Binding an exposed strand edge on RNA 2',3'-cyclic phosphodiesterase

An exposed strand edge offers backbone hydrogen bonds, but water already satisfies them, so a binder must replace that water and also suit the surrounding side chains. On this RNA 2',3'-cyclic phosphodiesterase from Alphaproteobacteria, the edge is bordered by aromatic rings, a partly nonpolar helix and positively charged loops. Nothing was measured in a laboratory: every structure and outcome here was computed.

The target sequence: MPRLFTAIEIPEIVRAQLDLVRGNLPGAKWVDVEDMHLTIRFFGDIGNLEADELVSALARVDFDPFELKITGLGVFGGREPRALYAGIADAEPLNALQRASERAARAARLPPETRAFKPHITLARLKNTKPEMVARFLSGRPPLQAWPFTVDQFTLMSSRPGQGGGPYVREEHFHARPAWDAAQ

The starting minibinder, 92 residues long: SDEEDEAAVRKLFAAFEAKVRRRNATSAEEVIEALFEALDESDSDDDYDYLVTFEPVPAADEGEQALRVTITRANSSKPETYTARYRAPRRR

Structure prediction before any mutation:
């Protein structure tokens, strides 16, 4: 069954800027530009009734548009690097949106998320990539340059079970309040 | 706990800094390699993963370079930051 998650889609111009990071890094499986996203909350493989309840709860999430800023390149993993990512500057509205996604999951009777929320955009998954290869790759590059962008919606997405990465299906879109309402 | 995670990251940074100094690092590559070495030698027998971000920053002195390294353990809400300074070789 498809695995579900909520995400922020990255604007086309920003995805193009991030795609410039792509290069020769042994063991890297680069994320397609169309699949770049910022995961808010992973729900996993859930039943149809839970999915319907989740969508209904997500539709009631209310938020104002906000800005996100990309900070730099990073590596996720322990003894072995497992992913290359773009970091996201701290933003309370994003944290609030993650908490709203968590409440929607609980309303659909899903298990609570136990991991701390660490916002990021995965650029490559790494397999058999040595730390020194990552060091060489990162040190040989210009500084990451990507524009800040406005978040005015989030998306429920799905992926195939048992495979990391895309392709992803956009199942539902959930929009922010119009900007004129924020003036109240 | 956040206190235990914070102490673990500070211990990691002390080892990392010592490696950078010991190597007389002259490039960002050497700094990044020193960090991964320190990660491998730490109490990494834990199953914890890290998020590590690297950001080049302007140096105050001509010829000096700096790399800001931010580390967060997967279960911690508090990132820790260290700025490694090194002097790049002039030419060749």
């Amino acid at each position: 069954m498809p695995r579900l998650f909520t995400a922020i889609e990255i604007p086309e111009i920003v995805r193009a800027q991030l795609d410039l990071v792509r290069g020769n890094l042994p063991g890297a499986k680069w994320v397609d530009v169309e699949d770049m996203h910022l995961t808010i909350r992973f729900f996993g493989d859930i039943g149809n009734l839970e999915a319907d309840e989740l969508v209904s709860a997500l539709a009631r999430v209310d938020f104002d548009p906000f800005e996100l800023k990309i900070t730099g390149l990073g590596v996720f993993g322990g003894r072995e690097p497992r992913a290359l990512y773009a970091g996201i500057a701290d933003a309370e509205p994003l944290n609030a949106l993650q908490r709203a996604s968590e409440r929607a999951a609980r309303a659909a009777r899903l298990p609570p998320e136990t991991r701390a929320f660490k916002p990021h955009i995965t650029l490559a998954r790494l397999k058999n990539t040595k730390p020194e290869m990552v060091a060489r790759f990162l040190s040989g590059r210009p500084p990451l340059q990507a524009w800040p962008f406005t978040v005015d919606q989030f998306t429920l997405m799905s992926s195939r079970p048992g495979q990391g990465g895309g392709p992803y299906v956009r199942e539902e879109h959930f929009h922010a309040r119009p900007a004129w309402d924020a003036a109240q | 706990s956040d206190e235990e995670d914070e102490a673990a990251v500070r211990k990691l940074f002390a080892a990392f800094e010592a490696k950078v100094r010991r190597r007389n690092a002259t490039s960002a590559e050497e700094v990044i390699e020193a960090l991964f070495e320190a990660l491998d030698e730490s109490d990494s027998d834990d199953d914890y993963d890290y998020l590590v971000t690297f950001e080049p920053v302007p140096a105050a002195d001509e010829g000096e370079q700096a790399l800001r390294v931010t580390i967060t353990r997967a279960n911690s809400s508090k990132p820790e930051t260290y700025t490694a300074r090194y002097r790049a070789p002039r030419r060749r």

At the start, Y50, V52 and F54 in the binder's first strand paired with the backbone of target G77, V75 and L73. The binder's second helix lay against the target helix spanning P131 to S139. Each round mutated the best binder so far, called the parent.

Round 1 made D40A in the second helix, where the aspartate had grazed target R79. The modelled interaction got stronger, and this became the parent. Alanine also only grazed R79, while binder E29 shifted its packing toward target S139. Alanine's preference for helices may have helped.

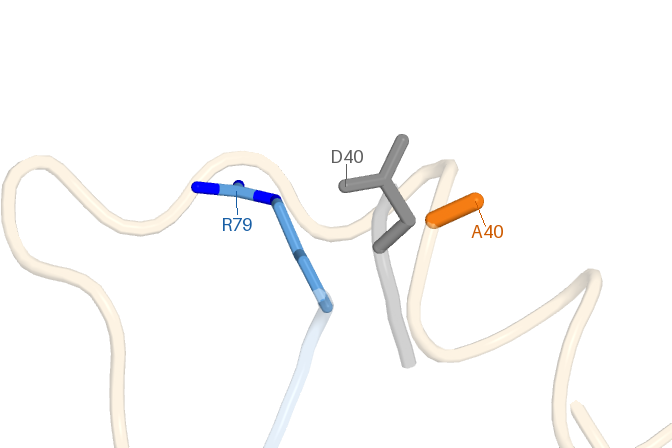
D40A beside target R79, with the old side chain gray, the new one orange and target residues blue. In every panel, a dashed line is a polar contact in that particular model; the description keeps to bonds found in a majority of the models.

Round 2 tried T53G in the first strand, replacing a threonine hydrogen-bonded to target Y85. Predicted affinity fell. Glycine lost that bond and merely brushed target L73, G74 and Y85. Its flexibility probably also made the pairing strand harder to hold in shape.

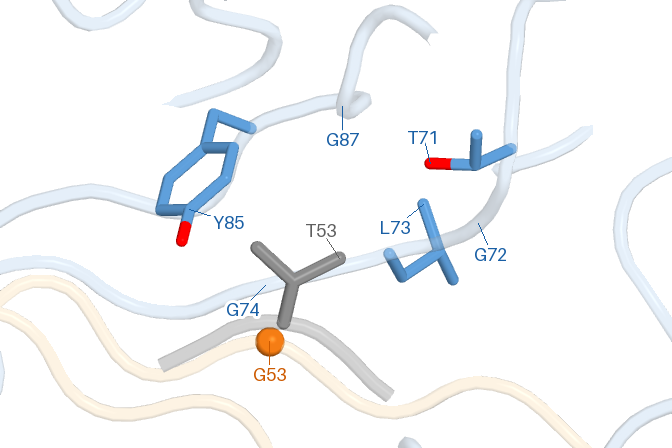
T53G with target T71, G72, L73, G74, Y85 and G87.

Round 3 combined D49L, Y50N, V52I and A74V. Loop residue D49 had rested on target F76 and G77 and formed a salt bridge with R82, Y50 and V52 had paired with the target strand, and A74 had skimmed target A116 and K118. The set was computed to be unfavorable. Strand pairing survived and V74 gained a backbone bond to K118, but the salt bridge and position 52's backbone bond to target Y85 disappeared. Either loss could have contributed.

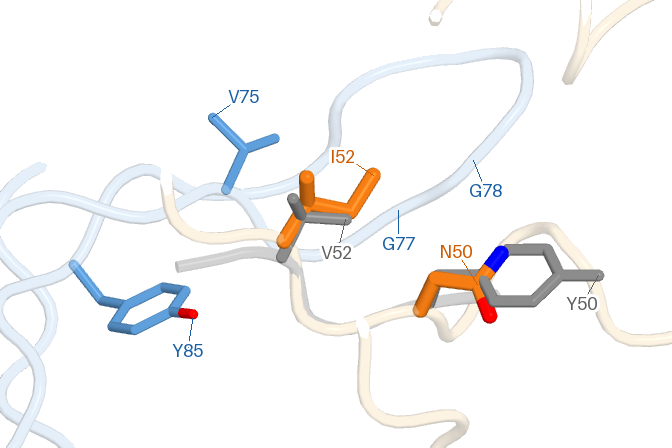
V52I and Y50N with target V75, G77, G78 and Y85.

Round 4 introduced S42D at a loop position whose backbone bonded to target R79. The predicted effect was negative. Aspartate kept that bond but formed no salt bridge, despite the nearby positive charge. The contacts left the decline unexplained.

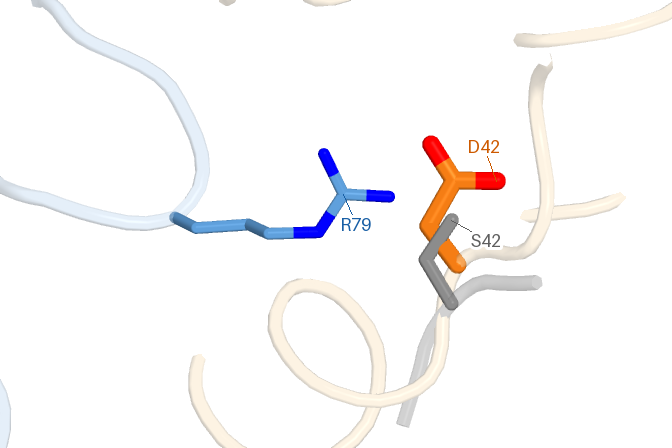
S42D beside target R79.

In round 5, D49E lengthened the acid that met target F76, G77 and R82. The modelled interaction got weaker. Glutamate retained those contacts, including the salt bridge, so the cost may have come from ordering a longer, more flexible side chain.

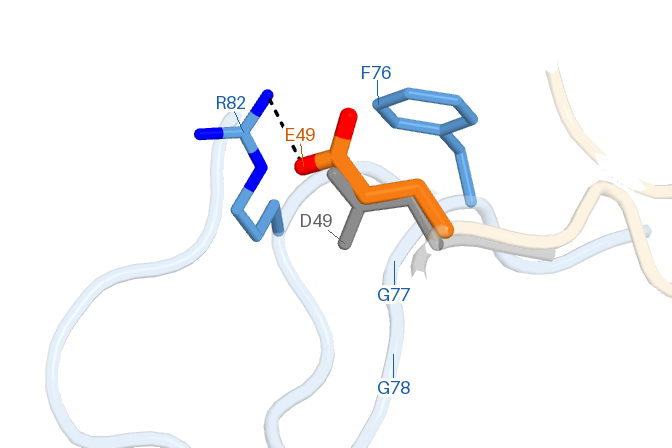
D49E with target F76, G77, G78 and R82.

Round 6 tested A40L, enlarging the alanine that lightly touched target R79. The result was a predicted loss, although leucine packed against the arginine. With alanine ahead of both aspartate and leucine, this position seemed to prefer a small residue.

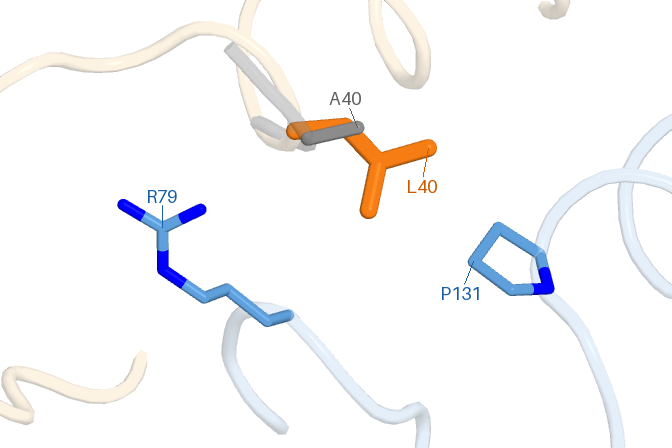
A40L with target R79 and P131.

Round 7 took A74V alone, in the loop skimming target A116 and K118. Predicted affinity dropped. Valine reached target F76 and made a backbone bond to K118, additions that did not explain the result. Its branched side chain may have strained the loop.

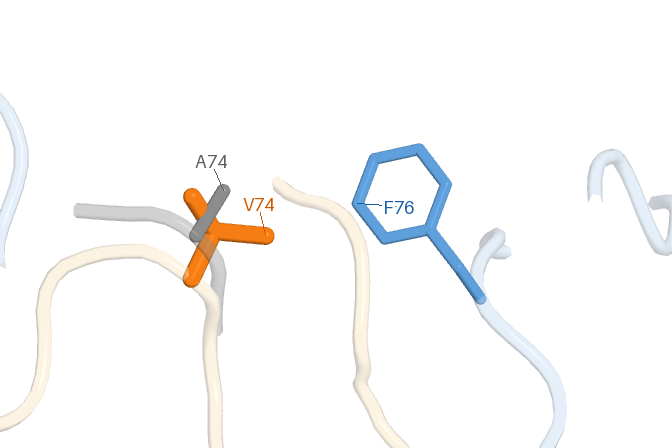
A74V beside target F76.

Round 8 brought together A28M, E33M and L39I in the second helix and T53N in the first strand. A28 and E33 had made glancing contact with target S139 and A135, respectively, L39 had rested on target G78, and T53 had bonded to target Y85. A predicted gain followed, and all four were carried forward. M28 packed against S139, M33 covered target E132 and A135, and I39 stayed on G78, while N53 made only light contacts. Binder E29 also settled back onto target A135 and R136. Fuller packing between the helices was a plausible cause, though no single mutation could be credited.

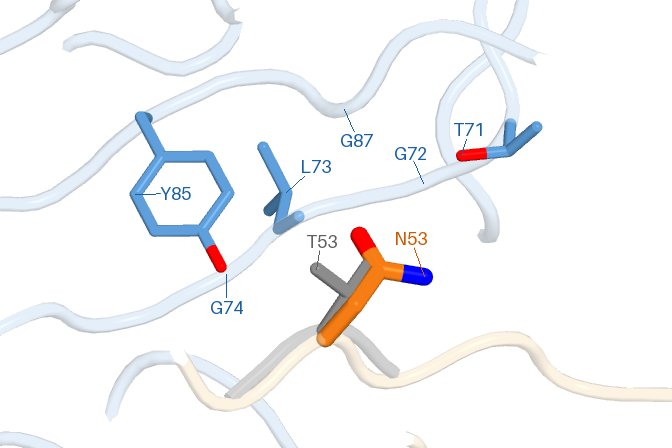
T53N with target T71, G72, L73, G74, Y85 and G87.

Round 9 made E55N, at a first-strand residue just within reach of target T71. The prediction was essentially unchanged, and the parent stayed. N55 found no lasting partner, although binder N53 bonded to the backbone of target L73. Position 55 appeared peripheral.

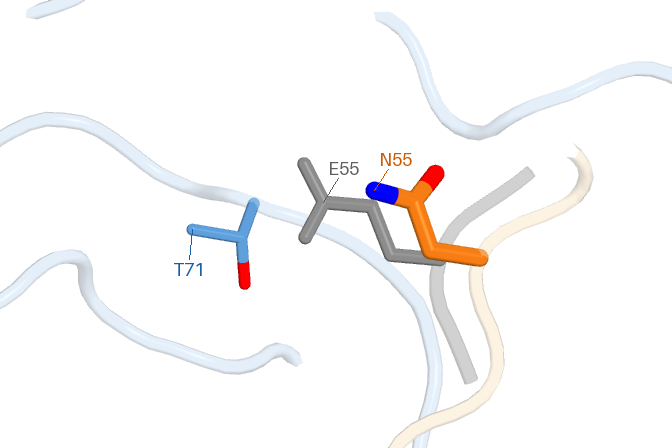
E55N beside target T71.

In round 10, D43H replaced a loop aspartate that held target R79 through a salt bridge and a backbone bond. The predicted effect was about neutral, and the mutation was not kept. Histidine maintained neither contact. An exposed ion pair may have been worth little, since water solvates the separated charges well.

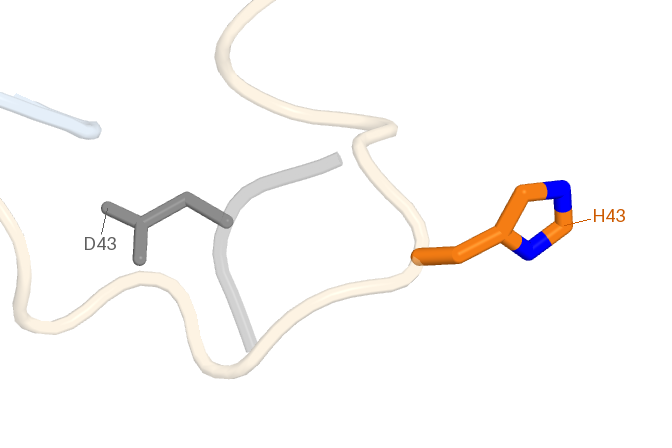
D43H, with the old binder laid onto the new pose.

Round 11 tried L51F in the first strand, where leucine lay against target F76, Y85 and K118. Predicted affinity rose, making this the parent. Phenylalanine kept those neighbors and reached target H120, while binder N53 bonded to Y85 and binder F54 packed against target V75. The broad ring probably filled the space among the aromatic residues and the lysine's hydrocarbon stem more completely.

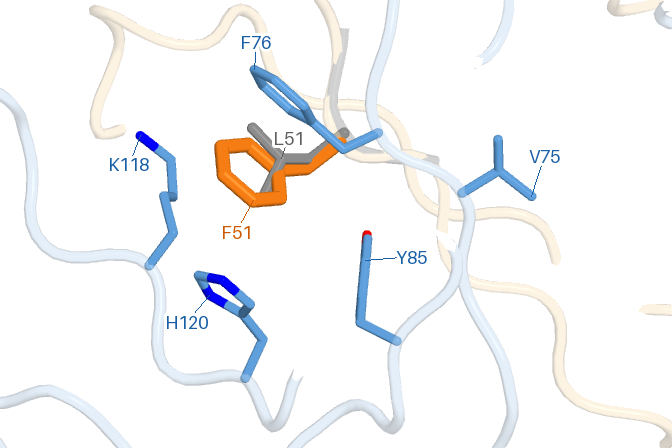
L51F with target V75, F76, Y85, K118 and H120.

Round 12 combined D49L, F51V, E55D and N75K. D49 had engaged target F76, G77, G78 and R82, and F51 had occupied the aromatic patch. E55 had no stable partner, and binder N75 had brushed target R115, A116 and K118. The predicted loss was large. L49 kept only G77, V51 fell short of target H120, and D55 and K75 made no lasting contact. The missing salt bridge and reduced packing were the likeliest causes, though neither was isolated.

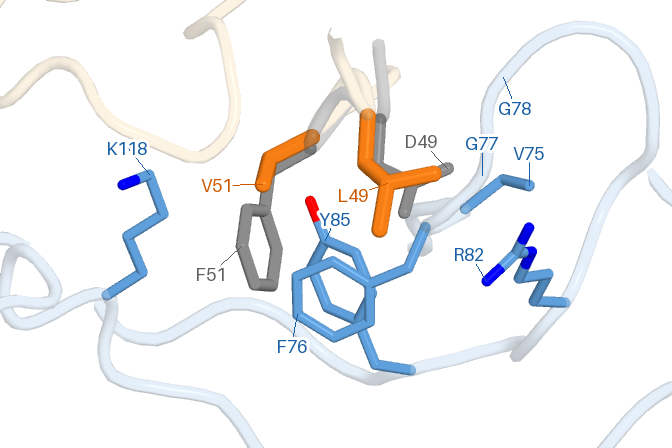
F51V and D49L with target V75, F76, G77, G78, R82, Y85 and K118.

Round 13 tested E29T, replacing a helix glutamate that lay on target A135 and formed a salt bridge with R136. Predicted affinity held roughly level, so the parent remained. Threonine kept A135 and exchanged R136 for hydrogen bonds to target S139, perhaps an even trade.

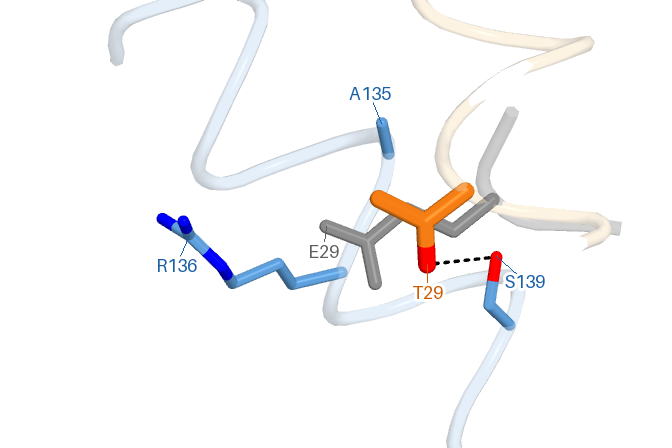
E29T with target A135, R136 and S139.

Round 14 made F36E, S42L, Y50N and N53K. F36 had nestled against target P131, V134 and A135, S42 had grazed target R79, and Y50 and N53 had bonded to target G77 and Y85, respectively. The combination was computed to be strongly unfavorable. The binder could not be placed reliably, so its new contacts were unknown. Putting a charge on the nonpolar patch beneath F36 was a reasonable but unproven suspect.

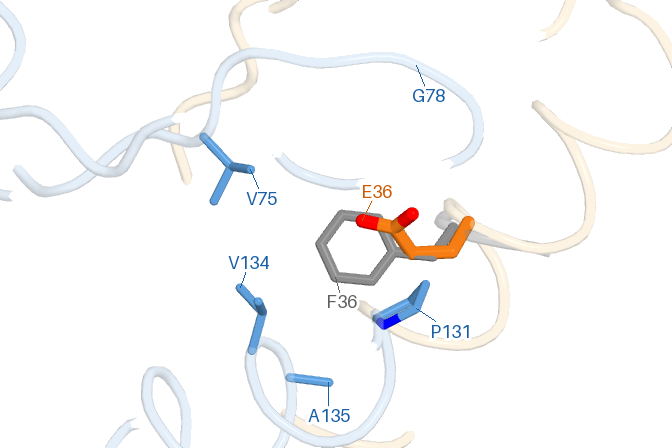
F36E, with the variant laid onto the earlier design's pose, near target V75, G78, P131, V134 and A135.

Round 15 grouped E29Y, S42Y, Y48S and E55H. E29 had contacted target A135 and R136, S42 and Y48 had skimmed the target's G77 to R79 stretch, and E55 had been unengaged. There was no clear predicted change, and none was adopted. Y29 kept the packing without the salt bridge, H55 met target T71, S48 brushed G78, and Y42 had no regular partner. These positions seemed tolerant, although opposing effects could have cancelled.

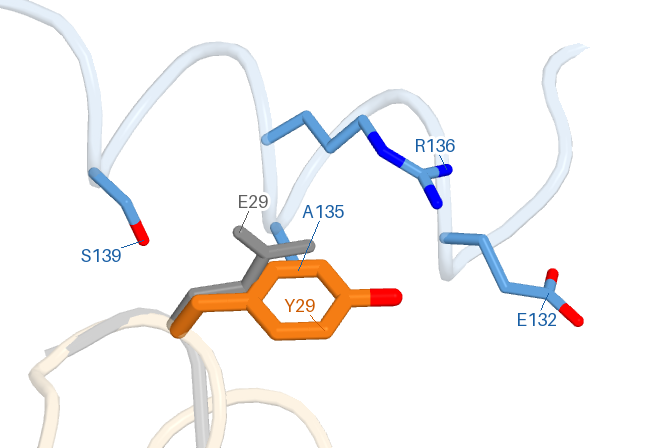
E29Y with target E132, A135, R136 and S139.

Round 16 combined E29D, A40Q, F51Q and R73K. In the parent, E29 paired with target R136, the A40 backbone bonded to target R79, F51 filled the aromatic patch, and binder R73 grazed target K118. The modelled interaction got much weaker. Q40 added contacts with R79 and K73 made a backbone bond to K118, but D29 held only target S139, Q51 lost target H120, and binder F36 left target A135. A polar amide in place of the ring at 51 probably hurt, as bulk at 40 may have.

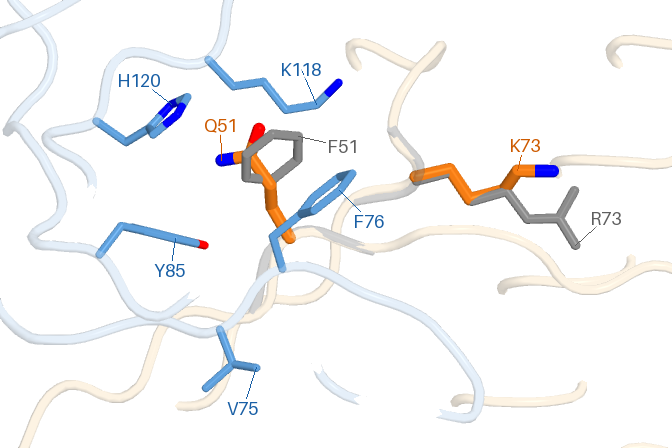
F51Q and R73K with target V75, F76, Y85, K118 and H120.

The best design overall came from round 11. It carried A28M, E33M, L39I, D40A, L51F and T53N, with a confidently modelled interface and a large predicted gain over the start.

Its sequence: SDEEDEAAVRKLFAAFEAKVRRRNATSMEEVIMALFEAIAESDSDDDYDYFVNFEPVPAADEGEQALRVTITRANSSKPETYTARYRAPRRR

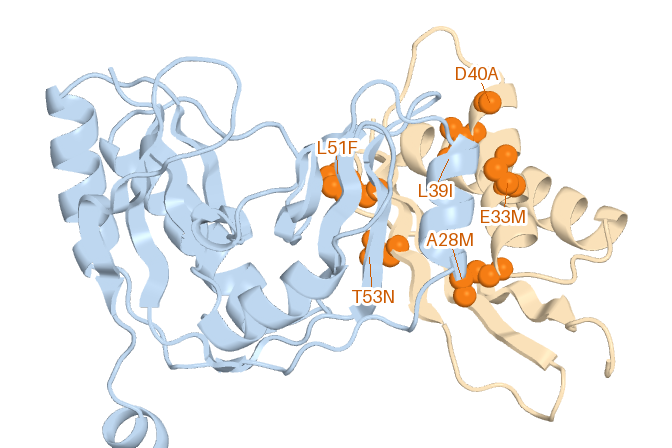
The whole final complex, with the target pale blue, the binder pale orange and side chains that differ from the start as orange spheres.

The predictions favored a binder whose residues 50, 52 and 54 paired with the target's strand edge, with phenylalanine at 51 against target F76, Y85, K118 and H120, and aspartate at 49 facing target R82. Along the binder's second helix, they favored alanine at 40 and a nonpolar face of M28, I32, M33 and F36, though the methionines were tested only within a group. Binder positions 29, 43 and 55 tolerated change. The single substitutions to avoid were glycine at 53, glutamate at 49, leucine at 40, aspartate at 42 and valine at 74. Less directly, the combined mutations argued against a charge at 36, leucine at 49, and a small or polar side chain at 51.